# Reading a minibinder interface on an enterococcal nucleotidyltransferase

The starting design is an 88-residue minibinder that lays its sheet and helices against a nucleotidyltransferase family protein from Enterococcus innesii.

Target sequence: MMYTLTEIKQIVLPIAKKYGVAEMYLFGSYARGEADEQSDLDFAVKEDASGYLIDHYFSFVEELETAFQKEIDLIFLDSVNESATRFANRFAPRFEKDKVKVA

Starting design: MIEIKAEKDKDGKLAKLSVSFPESGLRALIIFKRKPDGGVKIHSLKFAAPARKMSKKEKKELADALEDKFGPNLEENLIEFMKDVFNQ

Here is the predicted structure of the unmutated complex.
């Protein structure tokens, strides 16, 4: 099943609000316009000041997977930009180029 | 006293390591994913402070504390630690 950007935004908005998401970005094949019916949805998220998302990560992923009926790859936005630790950015070369704000 | 909690999602595809530093209120959340070949990788990480943006100094202090707890090859040691969690 494939989704348009408009459909993705409509689906994520209420779920993102429920989980205290301040920013949400699409990346990967969907953001590049290269997705097919087998493609996963890749999202990066930033929590709001409540911090609710940090403690409910699994539930958020599960609710997204249920809504889209697809596998969801979800990362914290901090993972992309983290330079203060020994964990190198896993997605740095393509994320900033590809990202599309969806919430 | 450092508080450590590890848990898997219901499908066993993801695991979460939560490390809390009660003196500072700092937290590390590290998400691990099981690969198709049975291996484990770090999927995502989040460093947090209660109700504030974490400073660069605090992030470094948190990273140093994790290394003190888990050893100098932090990524490799965390992966090895979490392999046991996935296999339980």
């Amino acid at each position: 099943m494939m989704y348009t950007l408009t459909e993705i935004k409509q689906i994520v908005l209420p779920i993102a609000k429920k989980y205290g998401v301040a920013e949400m970005y699409l990346f990967g094949s969907y953001a590049r316009g290269e997705a097919d019916e087998q493609s996963d949805l890749d999202f990066a998220v930033k929590e709001d000041a409540s911090g609710y998302l940090i403690d409910h990560y699994f539930s958020f992923v599960e609710e997204l997977e249920t809504a889209f009926q697809k596998e969801i790859d979800l990362i914290f936005l901090d993972s992309v930009n983290e330079s203060a630790t020994r964990f190198a950015n896993r997605f740095a070369p393509r994320f900033e180029k590809d990202k599309v704000k969806v919430a | 006293m450092i508080e450590i909690k590890a848990e898997k999602d219901k499908d066993g595809k993801l695991a979460k390591l939560s490390v809390s530093f009660p003196e500072s209120g700092l937290r590390a959340l590290i998400i691990f994913k099981r690969k198709p070949d049975g291996g484990v990788k770090i999927h995502s990480l989040k460093f947090a402070a209660p109700a504030r943006k974490m400073s660069k100094k605090e992030k470094k202090e948190l990273a140093d504390a994790l290394e003190d707890k888990f050893g100098p090859n932090l990524e490799e040691n965390l992966i090895e630690f979490m392999k046991d969690v996935f296999n339980q």

The binder's fourth strand runs along target residues Asp73 to Ser79. Its other strands meet the target helix bearing Tyr57 and Phe58, while its helices face the target loop bearing Arg86 and Phe87.

All structures and binding changes here are computed, and none is confirmed by measurement. Each step mutates the reference, the best design so far, which stays in place unless a variant outperforms it. Residues belong to the binder unless marked as the target's.

## Step 1: p.Leu74Ser

Problem: What happens when a leucine in the second helix becomes small and polar?

Solution: Predicted binding is sharply reduced. Leu74 rests against target Phe87, whereas the serine variant cannot be placed reliably. Serine probably leaves that ring poorly covered, and may also loosen the binder's core.

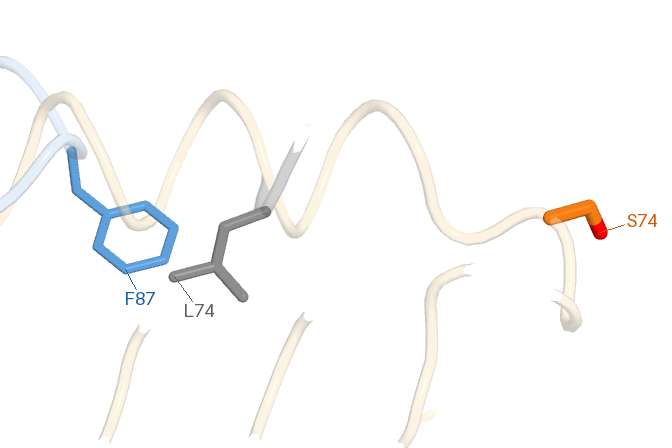
The p.Leu74Ser variant is overlaid on the reference pose near target Phe87, with the old side chain gray, the new one orange and target residues blue. These views use one predicted model apiece and draw its polar contacts as dashes; some don't hold up in repeat predictions, and the text doesn't count them.

## Step 2: p.Lys10Val

Problem: How does valine compare with lysine in this loop?

Solution: Predicted binding is essentially unchanged. Lys10 forms a salt bridge with target Glu62, while valine makes no lasting contact. The ion pair seems dispensable, perhaps because water competes for both charges.

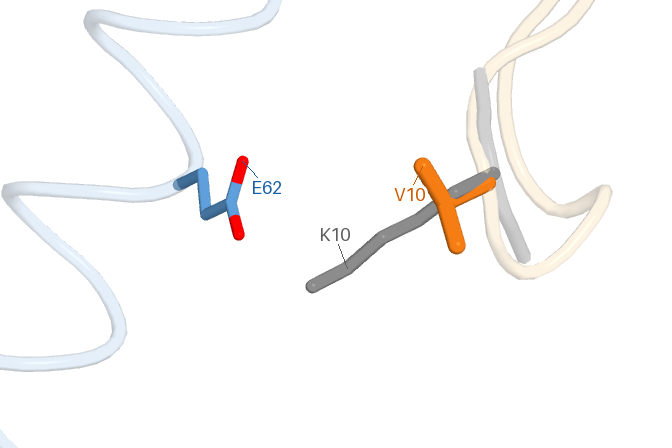
The p.Lys10Val mutation is shown with target Glu62.

## Step 3: p.Leu45Lys

Problem: What does a positive charge do in the fourth strand?

Solution: It makes no appreciable difference in silico. Lys45 keeps leucine's backbone hydrogen bond to target Ser79 and its contact with target Phe87, but leaves target Glu82. Ile30 and Phe47 now also reach that ring. Lysine's long carbon chain may stand in for leucine.

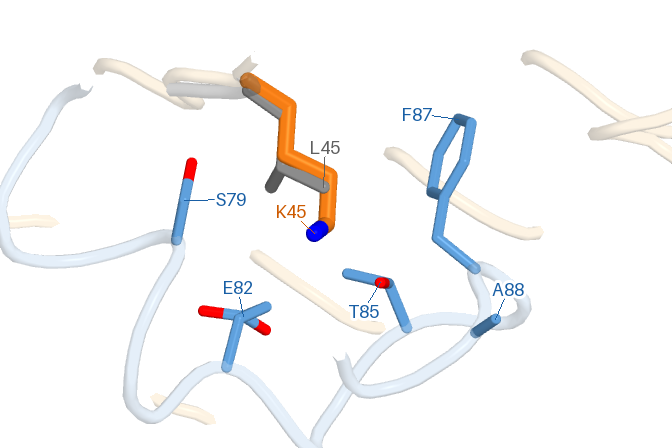
Target Ser79, Glu82 and Phe87 appear beside p.Leu45Lys.

## Step 4: p.Lys10Trp/p.Lys46Arg/p.Asp64Ser

Problem: How do mutations in a loop, the fourth strand and the first helix combine?

Solution: The variant is expected to be a weaker binder. Trp10 only grazes target Glu62, and Ser64 gives up the salt bridge to target Arg86. Arg46 keeps the bridges to target Glu47 and Asp78 and eases away from the like-charged target Lys46, but loses contact with target Ile54. The losses may add up, though none is isolated here.

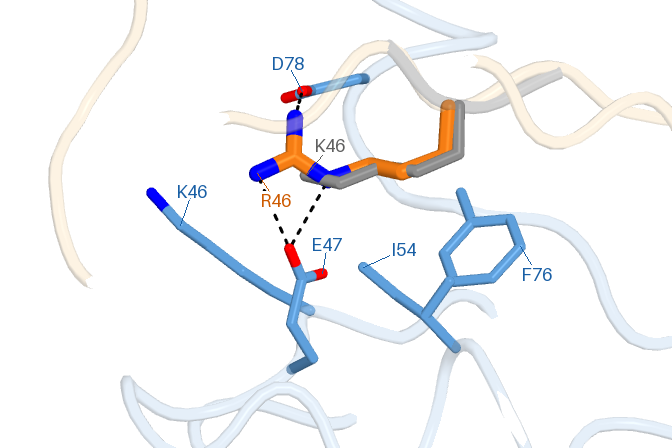
The p.Lys46Arg mutation is shown with target Lys46, Glu47, Ile54, Phe76 and Asp78.

## Step 5: p.Lys8Gly/p.Ile31Ser/p.Leu45Glu

Problem: What follows from a glycine and two polar residues in the sheet?

Solution: The combination underperforms in silico. Position 8 only brushes target Phe58, before and after. Ser31 still touches target Tyr57 and adds a hydrogen bond to it, while Glu45 trades contact with target Glu82 for a hydrogen bond to target Thr85. Leu29 shifts from target Phe76 to Tyr57. Removing isoleucine's bulk or adding flexible glycine may outweigh the new bonds, but the cause is unresolved.

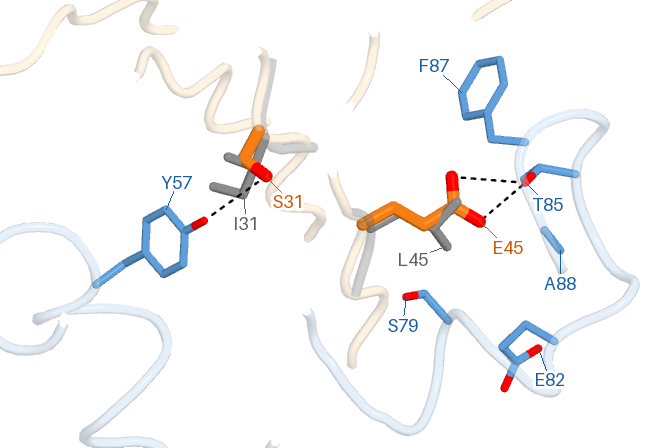
Target Tyr57, Ser79, Thr85 and Phe87 accompany p.Ile31Ser/p.Leu45Glu.

## Step 6: p.Asp9Ile/p.Lys16Arg/p.Lys59Arg

Problem: What is the effect of a hydrophobic loop residue plus two lysine-to-arginine swaps?

Solution: These mutations are predicted to weaken binding greatly. In the reference, Asp9 and Lys16 lie against target Phe58, and Lys59 pairs with target Glu82. The variant has no dependable pose, so contacts cannot show which mutation is responsible.

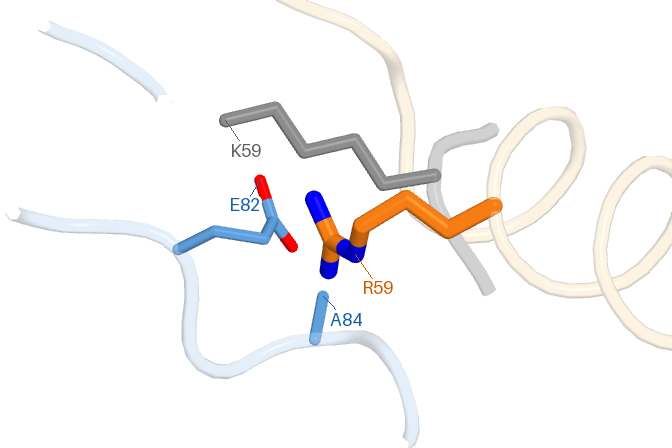
The p.Lys59Arg mutation is overlaid on the reference pose near target Glu82 and Ala84.

## Step 7: p.Glu67Val

Problem: What happens when the first helix gives up a negative charge?

Solution: No real change in binding is predicted. Valine loses the salt bridge from Glu67 to target Arg86, and the bridge from Asp64 disappears too. These pairs apparently contribute little in this design.

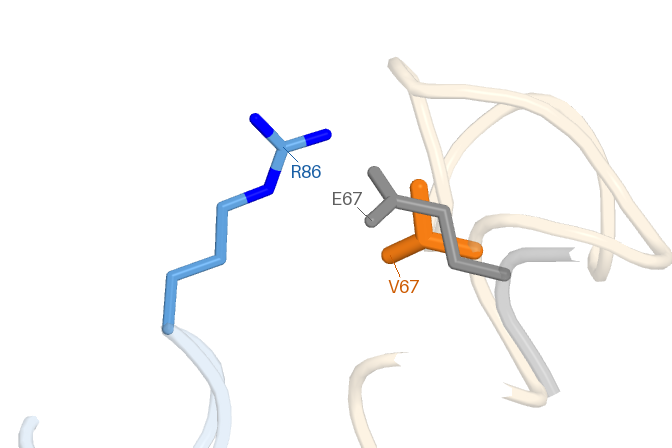
The p.Glu67Val mutation is shown with target Arg86.

## Step 8: p.Leu14Glu/p.Lys60Gln/p.Glu67Trp

Problem: How does an acid in the second strand fare alongside two mutations in the first helix?

Solution: A much weaker binder is expected. In the reference, Leu14 leans on target Phe58, Lys60 skims target Ala84 and Glu67 pairs with target Arg86. The variant cannot be positioned with confidence. A charge against an aromatic face is one plausible cause, and tryptophan's bulk is another.

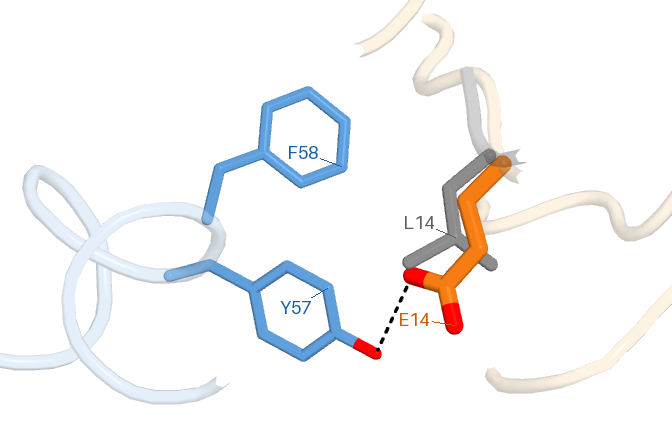
Target Tyr57 and Phe58 appear beside p.Leu14Glu.

## Step 9: p.Asn87Asp

Problem: What does an amide-to-acid swap do at the end of the second helix?

Solution: Predicted binding stays about level. Neither residue makes a persistent contact with the target, so the added charge probably just faces water.

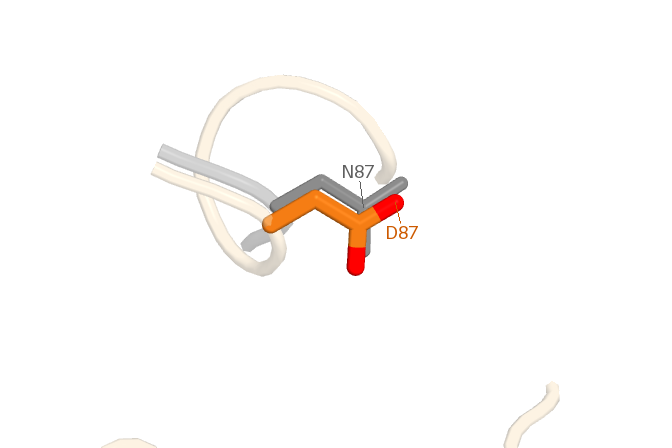
The p.Asn87Asp mutation is shown with no target residue near enough to draw.

## Step 10: p.Ser44Leu

Problem: How does a larger, hydrophobic residue fare in the fourth strand?

Solution: It is expected to hurt. Ser44 touches target Ile75 and hydrogen-bonds to target Ser79 and the backbone of target Phe76. Leucine touches target Tyr57, Ile75 and Phe76 but forms neither bond, and the backbone bond from Leu45 to target Ser79 also goes. The extra packing apparently cannot replace that polar network.

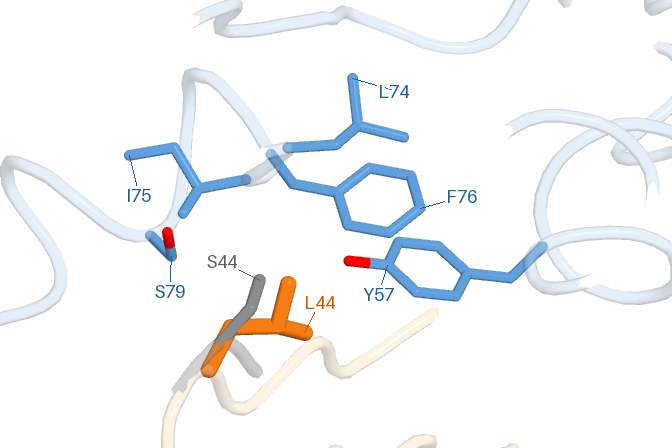
The p.Ser44Leu mutation is shown with target Tyr57, Ile75, Phe76 and Ser79.

## Step 11: p.Ala63Leu

Problem: How does a larger, hydrophobic residue fare in the first helix?

Solution: Predicted binding is improved, and this variant becomes the reference. Ala63 touches target Thr85. Leu63 instead lies against target Arg86 and Phe87, with a backbone hydrogen bond to the arginine, while Phe47 loses contact with target Thr85. Leucine probably fills space beside the loop that alanine leaves open.

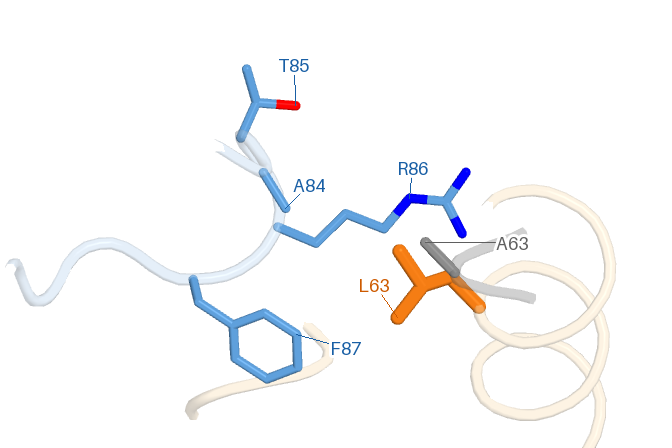
Target Thr85, Arg86 and Phe87 appear beside p.Ala63Leu.

## Step 12: p.Lys53Glu

Problem: What does reversing a loop's charge do?

Solution: Predicted binding is effectively unchanged. Lys53 has no regular partner on the target, whereas Glu53 forms a salt bridge with target Lys46. Such a pair may gain little over contact with water.

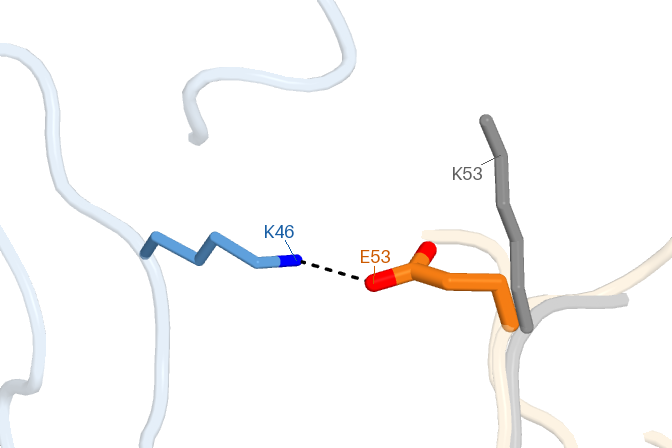
The p.Lys53Glu mutation is shown with target Lys46.

## Step 13: p.His43Met/p.Leu45Glu/p.Lys60Glu

Problem: How do two glutamates combine with a methionine in the fourth strand?

Solution: The variant performs much like the reference in silico. Glu45 stays against target Phe87 and adds a salt bridge to target Arg90. Position 60 only grazes target Arg86, before and after. Met43 still touches target Asp73 but loses histidine's contact with target Ile75 and its hydrogen bond to the backbone of target Leu74. Gains and losses may cancel.

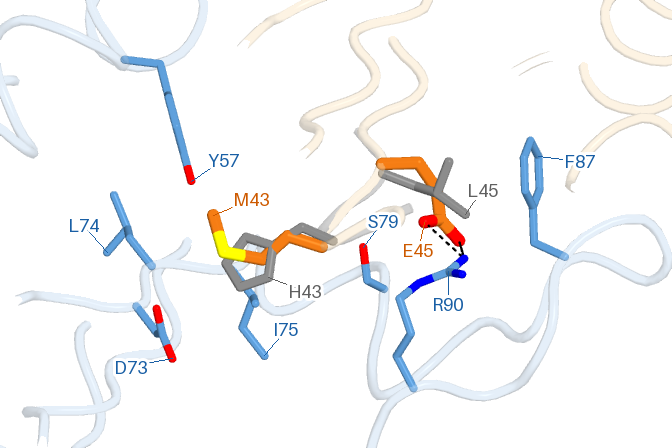
Target Asp73, Leu74, Ile75, Phe87 and Arg90 accompany p.His43Met/p.Leu45Glu.

## Step 14: p.Leu14Met

Problem: What does a longer, more flexible side chain do in the second strand?

Solution: It is predicted neither to help nor to hurt. Methionine keeps leucine's contact with target Phe58 and also reaches target Tyr57 and Val61, while Leu63 slips off target Phe87. Either nonpolar residue seems to suit this patch.

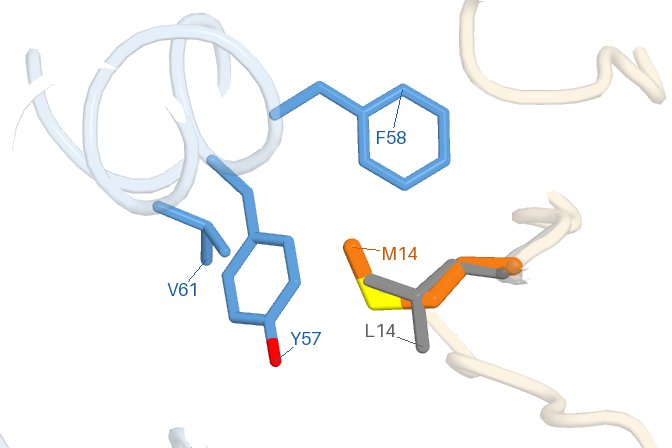
The p.Leu14Met mutation is shown with target Tyr57, Phe58 and Val61.

## Step 15: p.Phe47Ile

Problem: How does a branched side chain compare with a ring in the fourth strand?

Solution: The variant underperforms severely in silico. Phe47 only skims target Asp78 and Glu82, and isoleucine only the aspartate, so direct contacts explain little. Elsewhere, Glu67 stops lying against target Arg86, and Glu75 loses a hydrogen bond to the backbone of target Ala88. The ring may brace the binder's helices in position.

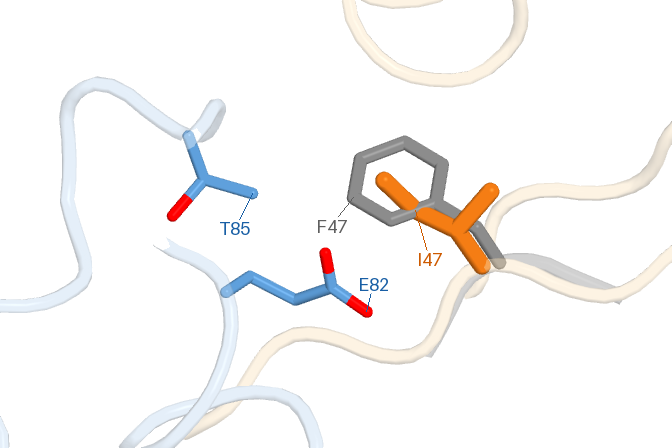
Target Glu82 and Thr85 appear beside p.Phe47Ile.

## Step 16: p.Ser44Tyr

Problem: What happens when this strand's serine becomes an aromatic residue that also carries a hydroxyl?

Solution: Predicted binding is greatly reduced, and no reliable pose emerges. Tyrosine's hydroxyl is probably too far out to reproduce serine's bonds to target Phe76 and Ser79. Together with the leucine result, this suggests a tight site with little room for bulk.

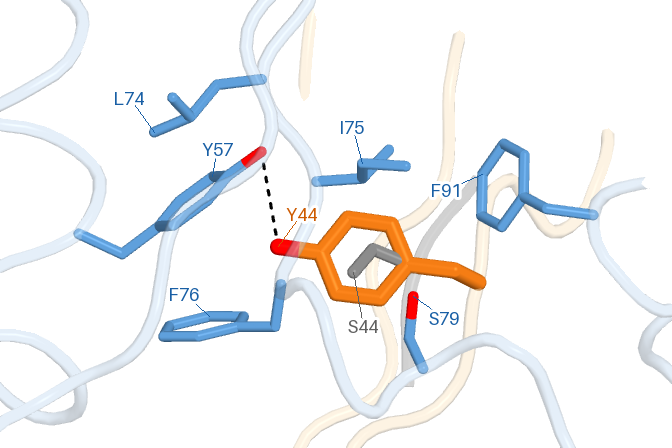
The p.Ser44Tyr mutation is shown with target Tyr57, Ile75, Phe76 and Ser79.

## Step 17: p.Ile42Leu/p.Leu45Glu/p.Lys60Glu

Problem: How do the glutamates of step 13 combine with a leucine in the fourth strand?

Solution: The combination is predicted to strengthen binding and becomes the reference. Leu42 keeps isoleucine's contact with target Phe87 and adds a backbone hydrogen bond to target Arg90. Glu45 forms a salt bridge with that arginine and still touches target Ser79 and Phe87, though its backbone bond to the serine is gone. Glu60 pairs with target Arg86, which lysine only brushed.

The contrast with step 13 could reflect keeping His43, adding Leu42 or both, so no single mutation earns the credit.

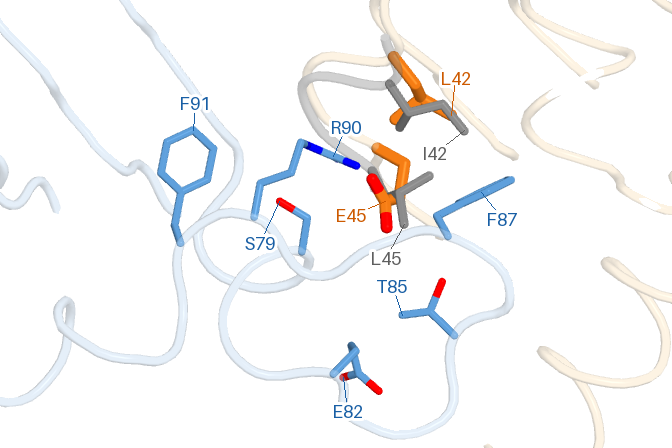
Target Ser79, Phe87 and Arg90 accompany p.Ile42Leu/p.Leu45Glu.

## The resulting design

The best design overall carries p.Ile42Leu/p.Leu45Glu/p.Lys60Glu/p.Ala63Leu. It is expected to be a much stronger binder than the starting design, and its interface is modelled with confidence.

Final sequence: MIEIKAEKDKDGKLAKLSVSFPESGLRALIIFKRKPDGGVKLHSEKFAAPARKMSKKEKEELLDALEDKFGPNLEENLIEFMKDVFNQ

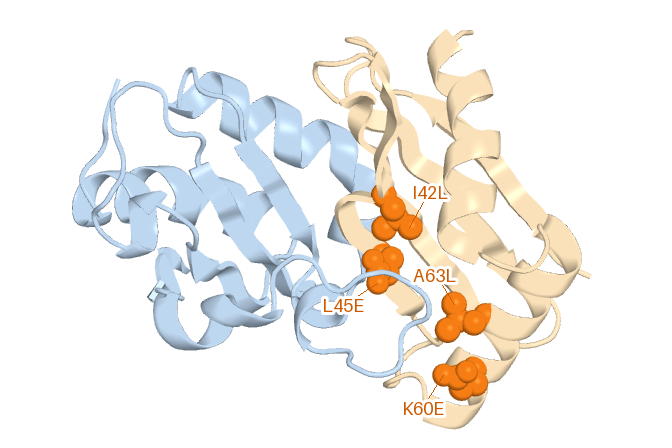
The whole final complex shows the target in pale blue, the binder in pale orange and the side chains that differ from the start as orange spheres.

## What this target wants from a binder

The predictions favor nonpolar cover around target Phe87, notably from Leu63 and Leu74, joined by Ile30, Leu42, Phe47 and Leu78. They also favor keeping the ring at position 47, even where it makes little direct contact.

Along the target's strand, they favor a small hydrogen-bonding residue, serine, at position 44. His43 and Lys46 add polar contacts there, though neither is tested alone. Against the target's helix, leucine or methionine suits position 14, with Leu29 and Ile31 supplying further nonpolar surface.

Glutamates at positions 45 and 60 complement target Arg90 and Arg86, but their predicted benefit appears only in combination with Leu42 and His43. Individual salt bridges from positions 10, 53 and 67 make little computed difference.

The predictions argue most clearly against bulk at position 44, a small polar residue at 74 and replacing the ring at 47 with isoleucine. A charge at position 14 is also suspect, on less direct evidence.